Substitutions in a nanobody against a HigA family antidote protein

The target was a bacterial addiction module antidote protein of the HigA family.

Target sequence: MSRQNDRLNPVHPGDVLREDFIKPMGLSAYAVAKAIGATPIAISLICRGKRGVSAEMALKLGRLFNVSPELWIGIQADYDLEIARLHCEKRIERDVHPLAGLQTAAA

Starting nanobody, numbered sequentially along the chain: EVQLVESGGGLVQPGGSLRLSCAASGRDTDFPAQAWYRQAPGKGRELVAGIMSSGYRKYADSVKGRFTISRDNAKNTLYLQMNSLRPEDTAVYYCAAQKVPGGFPPSFDPNYVDYWGQGTLVTVSS

Co-folded model of the target and the binder:
Amino acid sequence: MSRQNDRLNPVHPGDVLREDFIKPMGLSAYAVAKAIGATPIAISLICRGKRGVSAEMALKLGRLFNVSPELWIGIQADYDLEIARLHCEKRIERDVHPLAGLQTAAA
Amino acid sequence: EVQLVESGGGLVQPGGSLRLSCAASGRDTDFPAQAWYRQAPGKGRELVAGIMSSGYRKYADSVKGRFTISRDNAKNTLYLQMNSLRPEDTAVYYCAAQKVPGGFPPSFDPNYVDYWGQGTLVTVSS
């Protein structure tokens, strides 16, 4: 079953790497690691959601899969923000207030 | 062989809501990436929201917090829930899918879309 309802379970870049790249292309974490000069442990930890994708790793995965490295960085940033929302957002909204007098375009 | 059929468009007042549906039929409907794009008259087609089979979702900045993309795998149907609609949301909305054996990783780039729906018109007007 896909993770269709992800607001309760944020999508890690490793989920995308494993489910959208590695599995459909018939690859393995070992094969990916070998192709980009990384350790198999590093790729396995990412795929298991135990390690994030660094900028260097984003460049390597982008080159390997012929996608923009910004794909990986974007997913990582989205993940980090969603985790922060789940743990901190209500407290931050209680304790931190918009500056008085700011005129945003109805934002 | 694969067909995508949108429904749910129509005329709605500002502040209103609509839910768009995109039913997929044919073989191999396990798409690695699906998305909604929109095109206003005289403008290019732009990404509204996308979803990957992993569950990763991406939204255009202009719709964040108002629109929600989702998928019902049992019905092979992609949804776009549109809340707090504004006149600038007026456009033809297109369902898009990328096939697994197309040789490209999933993306939200219209140049890599393999299947488009016919589009459904959403008009937001007072």

All structures and binding effects described here were predicted by computation, and none was measured in a laboratory.

Following P32G+S54K in the first trial, predicted binding to the target was reduced. In the starting design, S54 in the binder's CDR2 loop rested against target V16 and hydrogen bonded to target D20 through both its backbone and its side chain, while P32 in CDR1 only grazed D20. The variant could not be placed on the target with confidence. A long lysine may have been a poor substitute for serine's short hydroxyl, but the glycine could also have contributed. The starting design remained the running best.

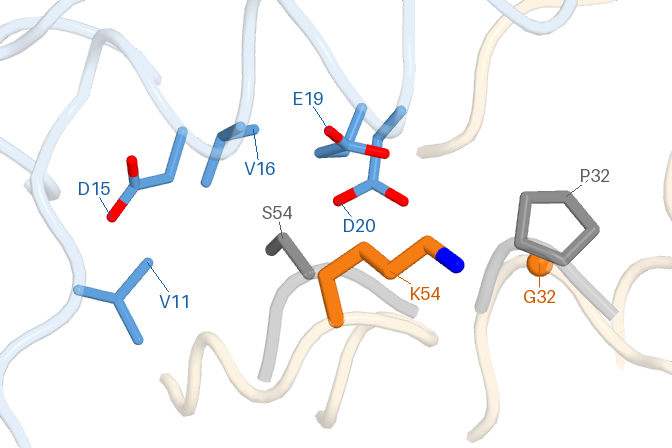
S54K and P32G with target V11, D15, V16, E19 and D20, showing old side chains in gray, new ones in orange and target residues in blue. Throughout, dashed lines are the polar contacts of just the one model drawn; only those that persist from model to model count as bonds in the text.

Modelled binding under S54R+V100T was impaired in the second trial. Binder V100, in CDR3, had no consistent target contact to lose, whereas S54 had its hydrogen bonds to target D20. Again no reliable pose emerged. A positive side chain beside an aspartate looks attractive on paper, but these two trials suggested that fit mattered more than charge at position 54.

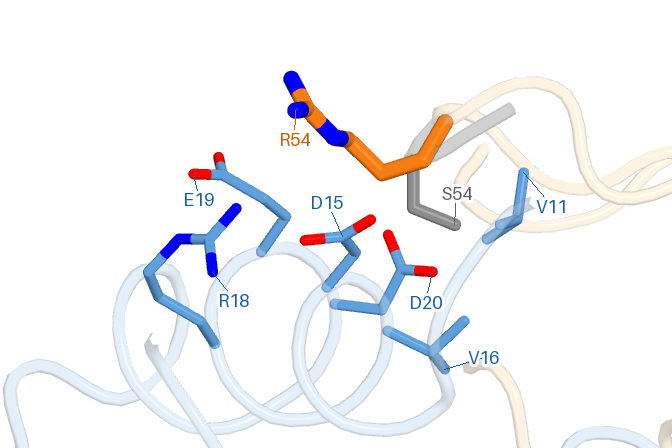
S54R with target V11, D15, V16, R18, E19 and D20.

With P106Y, the third trial, the binder was predicted to hold the target about as firmly as before. The CDR3 proline had lain against target F21, while the tyrosine only brushed target S68. The pose shifted and binder P101 came against target D20, which may have offset the loss. The substitution was not kept.

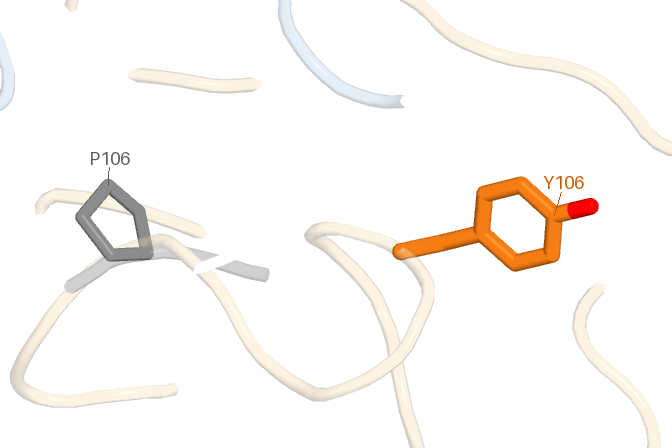
P106Y, with the old binder laid onto the new pose.

When M52T+G55Q was introduced in the fourth trial, the computed verdict was impairment. Both positions are in CDR2, where M52 had leaned on target D20 and G55 had just reached target V11. The variant had no trustworthy pose to inspect. Threonine may have been too short to stand in for methionine, or glutamine may have disturbed a turn that relied on glycine.

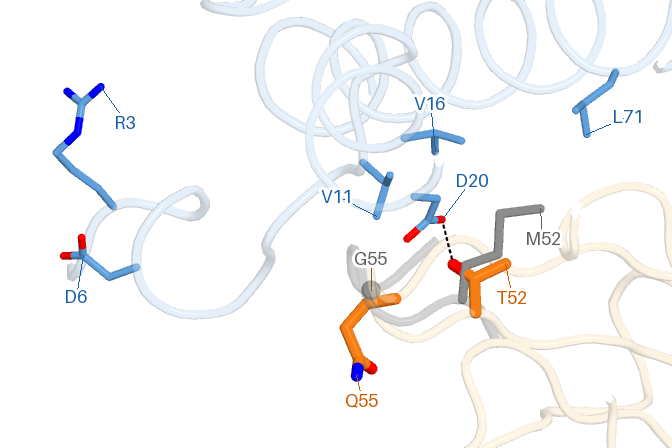
M52T and G55Q with target R3, D6, V11, V16, D20 and L71.

Following G55L+Y56Q in the fifth trial, binding was expected to be weaker. Binder Y56 had been the most widely connected CDR2 residue, touching target V11, V16, I75 and D78 and hydrogen bonding to D78. Tyrosine suits such a site, with a ring for the nonpolar side chains and a hydroxyl for the acid. Losing that ring plausibly hurt, although the variant's placement was uncertain and the leucine could have shared the blame.

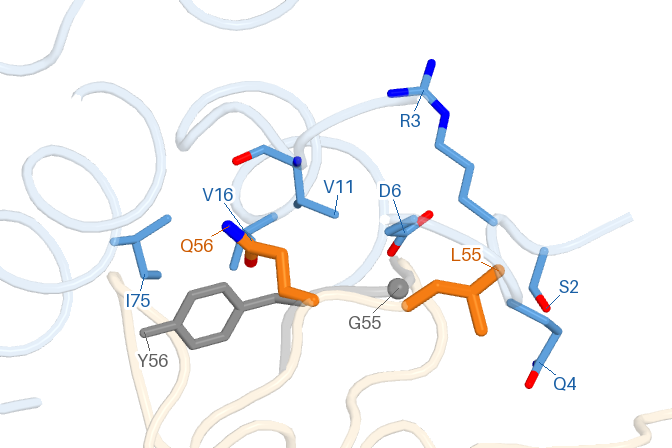
Y56Q and G55L laid onto the earlier design's pose, with target residues including V11, V16 and I75.

Predicted binding under P105G was greatly improved in the sixth trial. The CDR3 proline had nestled against target F21, F65 and V67, and the glycine kept no steady contact of its own. However, the binder settled into a different pose, with P32 against target D20 and P24, and M52 against target V16. Proline restricts the backbone and glycine frees it, so the likely explanation was that a more flexible loop let the rest of the binder sit better. This design became the running best.

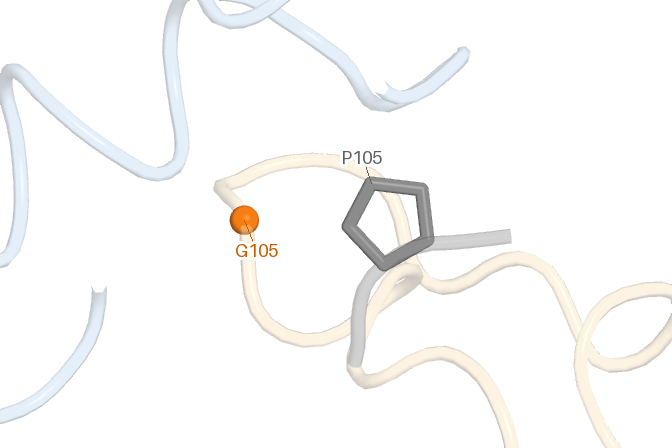
P105G, with the old binder laid onto the new pose.

With G55F+Y56W in the seventh trial, the modelled binder held the target far less firmly. G55 had only skimmed target V11, and Y56 had still occupied its site among target V11, V16, I75 and D78. No dependable pose was found afterwards. Tryptophan is aromatic but lacks the hydroxyl that had bonded to D78, and two large neighboring rings may simply have been too much for the space.

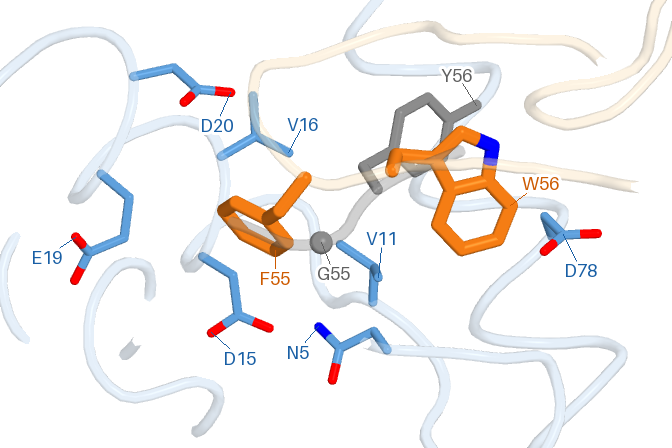
Y56W and G55F with target residues including V11, V16, D20 and D78.

When P32Y+P101M was introduced in the eighth trial, the prediction was a large impairment. The tyrosine at binder position 32 kept the contact with target D20 but lost P24, and position 101 in CDR3 moved from target D20 and F21 to P24 and M25. In the shifted pose, binder S53 gained a hydrogen bond to D20. Against that, S54 left target D15, P106 left target E70, and Y112 lost its hydrogen bond to the backbone of target N66. These scattered losses may have outweighed the gains.

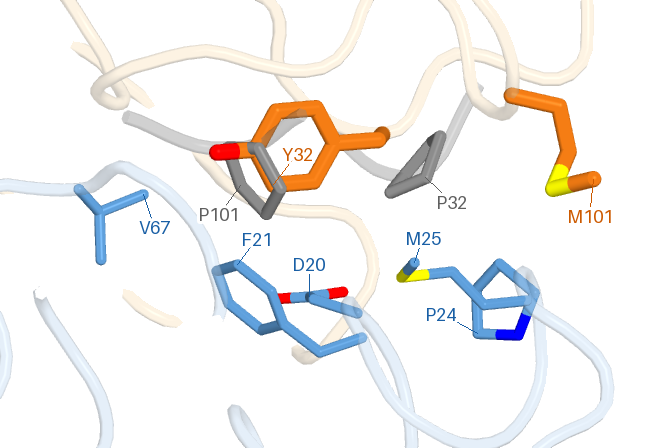
P32Y and P101M with target D20, F21, P24, M25 and V67.

Following S54K+Y56N in the ninth trial, computed binding was sharply reduced. Binder S54 had been touching target D15 and V16 and bonding to D20, while Y56 covered the nonpolar patch and bonded to target D78. The variant had no convincing placement, probably because both CDR2 anchors were replaced at once. The running best still carried only P105G.

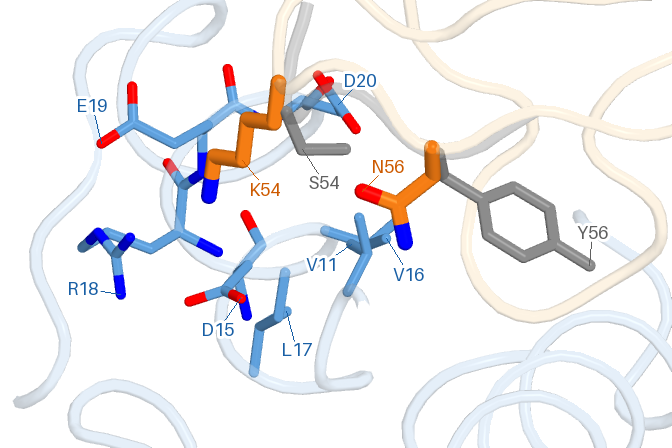
Y56N and S54K laid onto the earlier design's pose, with target residues including V11, D15, V16 and D20.

Binding under P32H+P101R was predicted to improve in the tenth trial. The histidine kept target P24 but let go of D20, and the arginine made no lasting contact where proline had met target D20 and F21. The pose shifted, so that binder M52 traded target V16 for L71, V100 reached target M25, and the backbone of G103 hydrogen bonded to target N66. Binder S54 and P106 lost target D15 and E70, respectively. The benefit seemed to come from this reseating, and neither substitution could be credited alone. Both joined P105G in the running best.

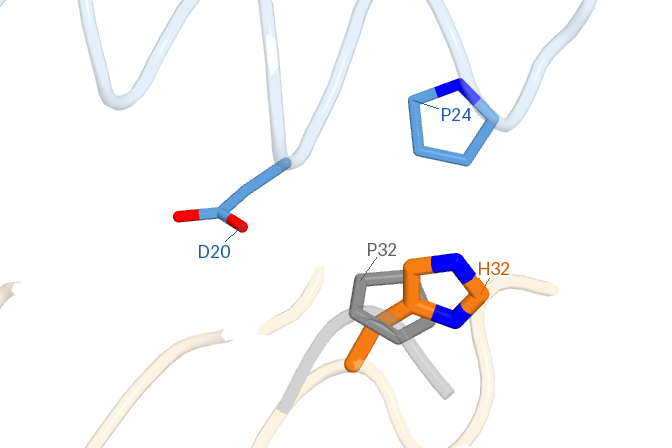
P32H with target D20 and P24.

With Y56F+G105F in the eleventh trial, the binder was expected to hold the target much less firmly. Without the hydroxyl, F56 kept target V16 and I75 but lost V11 and D78, including the hydrogen bond. Binder G105 had by now formed a backbone-to-backbone hydrogen bond with target F65, which phenylalanine exchanged for packing against target F21, M25, F65 and N66. The pose moved, the backbone bonds from binder S53 to target D20 and from G103 to target N66 disappeared, and V100 left target M25. The added nonpolar contact apparently did not repay the lost hydrogen bonds.

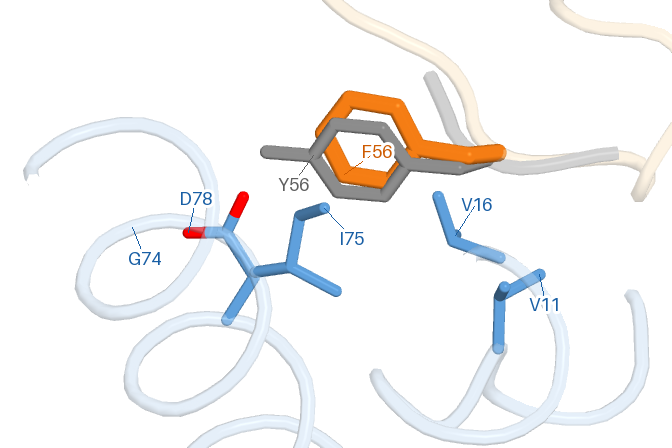
Y56F with target V11, V16, G74, I75 and D78.

When H32N+S53K was introduced in the twelfth trial, the computed verdict was improvement. Asparagine only grazed target P24, where histidine had packed, and K53 in CDR2 made the same backbone hydrogen bond to target D20 as serine had. The contacts did not explain the gain. A positive charge near the target's acidic D15, E19 and D20 might have helped, but no salt bridge was seen. Both substitutions were carried into the running best.

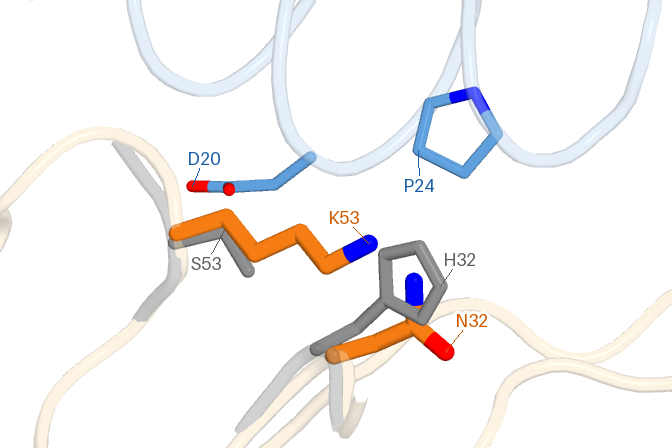
S53K and H32N with target D20 and P24.

Following F104L+P106F in the thirteenth trial, predicted binding fell steeply. Binder F104 had rested on target N66, and leucine found no stable partner. Position 106 went from touching target D20 and F21 to touching V16, F21 and L71. As the pose shifted, binder S54 regained target D15, but M52 lost target L71, V100 lost M25, and G103 lost its bond to N66. The larger ring may have displaced M52 and pulled CDR3 out of position, though the leucine's share was unknown.

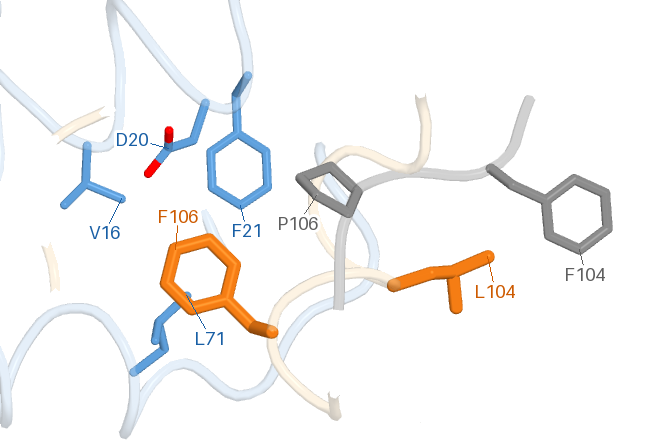
P106F and F104L with target V16, D20, F21 and L71, the old binder laid onto the new pose.

Modelled binding under G103Y+G105S was severely impaired in the fourteenth trial. Tyrosine gave up the backbone bond to target N66 and scarcely reached M25. Serine still hydrogen bonded to the backbone of target F65 and also touched F21. Elsewhere, binder M52, V100 and F104 lost target L71, M25 and N66, respectively. Glycine permits backbone angles and close approaches that other residues resist, and the loop probably needed that at one or both positions.

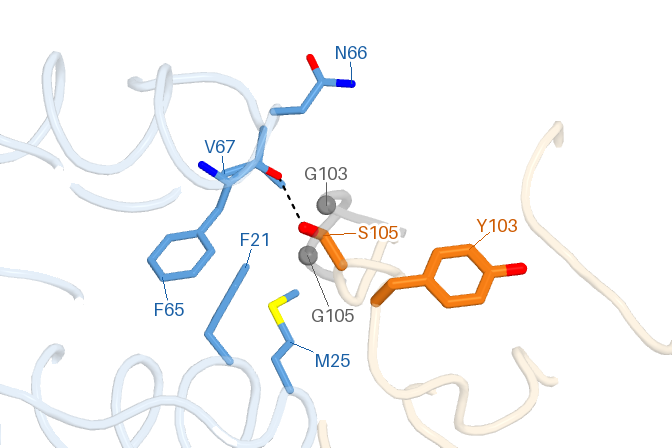
G105S and G103Y with target F21, M25, F65, N66 and V67.

With S107D, the fifteenth trial, the binder was predicted to hold the target far less firmly. This CDR3 serine had lightly touched target V67, and the aspartate pressed against it more fully, so no lost contact accounted for the result. One plausible cause was the cost of taking water away from a charged carboxylate beside a nonpolar valine, which offers nothing to pair with it.

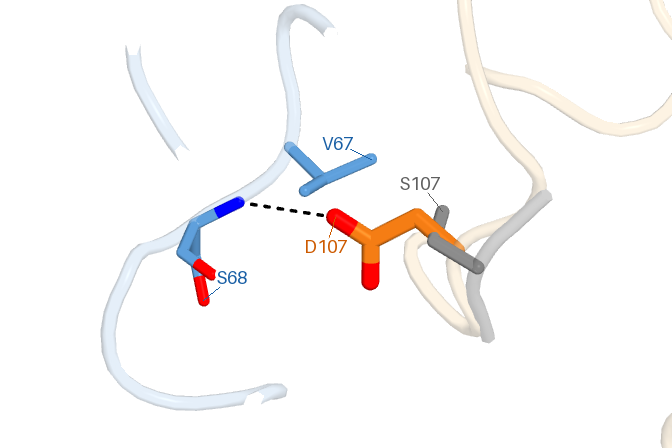
S107D with target V67 and S68.

When Y56R+V100Y was introduced in the sixteenth trial, the prediction was a major impairment. Binder Y56 had held its usual place on target V11, V16, I75 and D78, and V100 had lain against target P24 and M25. The variant could not be positioned reliably. Arginine could in principle pair with D78, but it probably suited the nonpolar part of that site poorly, and tyrosine may have been too large at position 100.

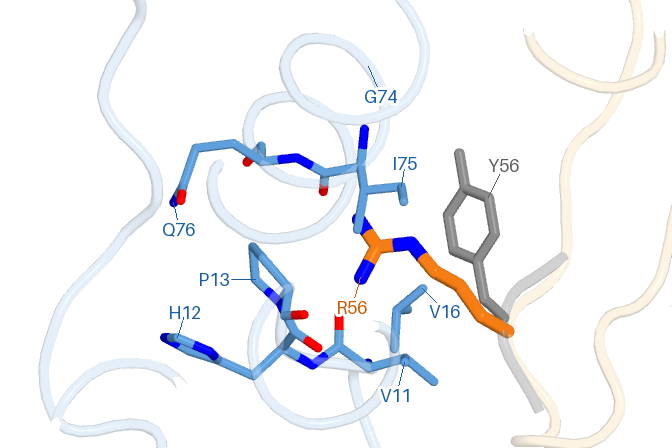
Y56R laid onto the earlier design's pose, with target residues including V11, V16, G74 and I75.

The best design overall came from the twelfth trial. It differed from the start by P32N+S53K+P101R+P105G, was predicted to bind far better, and had a confidently modelled interface.

Final sequence: EVQLVESGGGLVQPGGSLRLSCAASGRDTDFNAQAWYRQAPGKGRELVAGIMKSGYRKYADSVKGRFTISRDNAKNTLYLQMNSLRPEDTAVYYCAAQKVRGGFGPSFDPNYVDYWGQGTLVTVSS

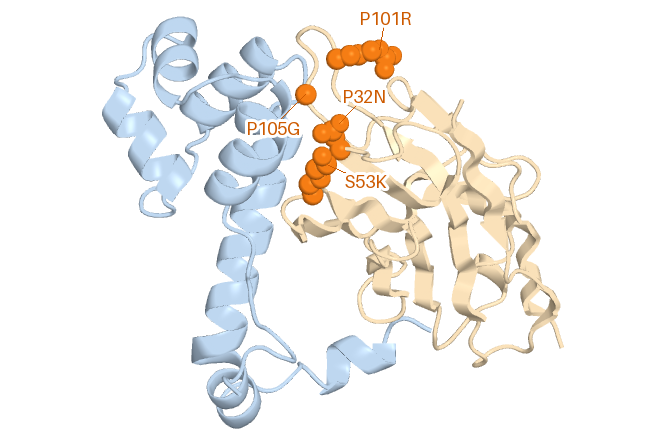
The whole final complex, with the target in pale blue, the binder in pale orange and the side chains that differ from the start as orange spheres.

Taken together, the predictions favored a binder anchored through CDR2. They favored tyrosine at position 56, with its ring on target V11, V16 and I75 and its hydroxyl at D78, and a small hydrogen-bonding serine at 54 facing target D20. The backbone of position 53 also bonded to D20, while the long, flexible M52 spanned target D20 and L71. Every variant that replaced M52, S54, G55 or Y56 fared worse, although each carried two substitutions, so the individual preferences remained inferences.

In CDR3, the predictions favored glycines at 103 and 105, whose backbones bonded to target N66 and F65, with the clearest evidence at 105. Around them sat a compact nonpolar V100 on target P24 and M25, an aromatic F104 on N66, and P106 on D20 and F21, though tyrosine had been tolerated at 106 in the starting design. The changes to avoid, on these predictions, were long basic side chains at binder position 54, replacing the tyrosine at 56, an acid at 107 beside target V67, and added bulk at 55, 103 or 105, even when it brought new contacts of its own.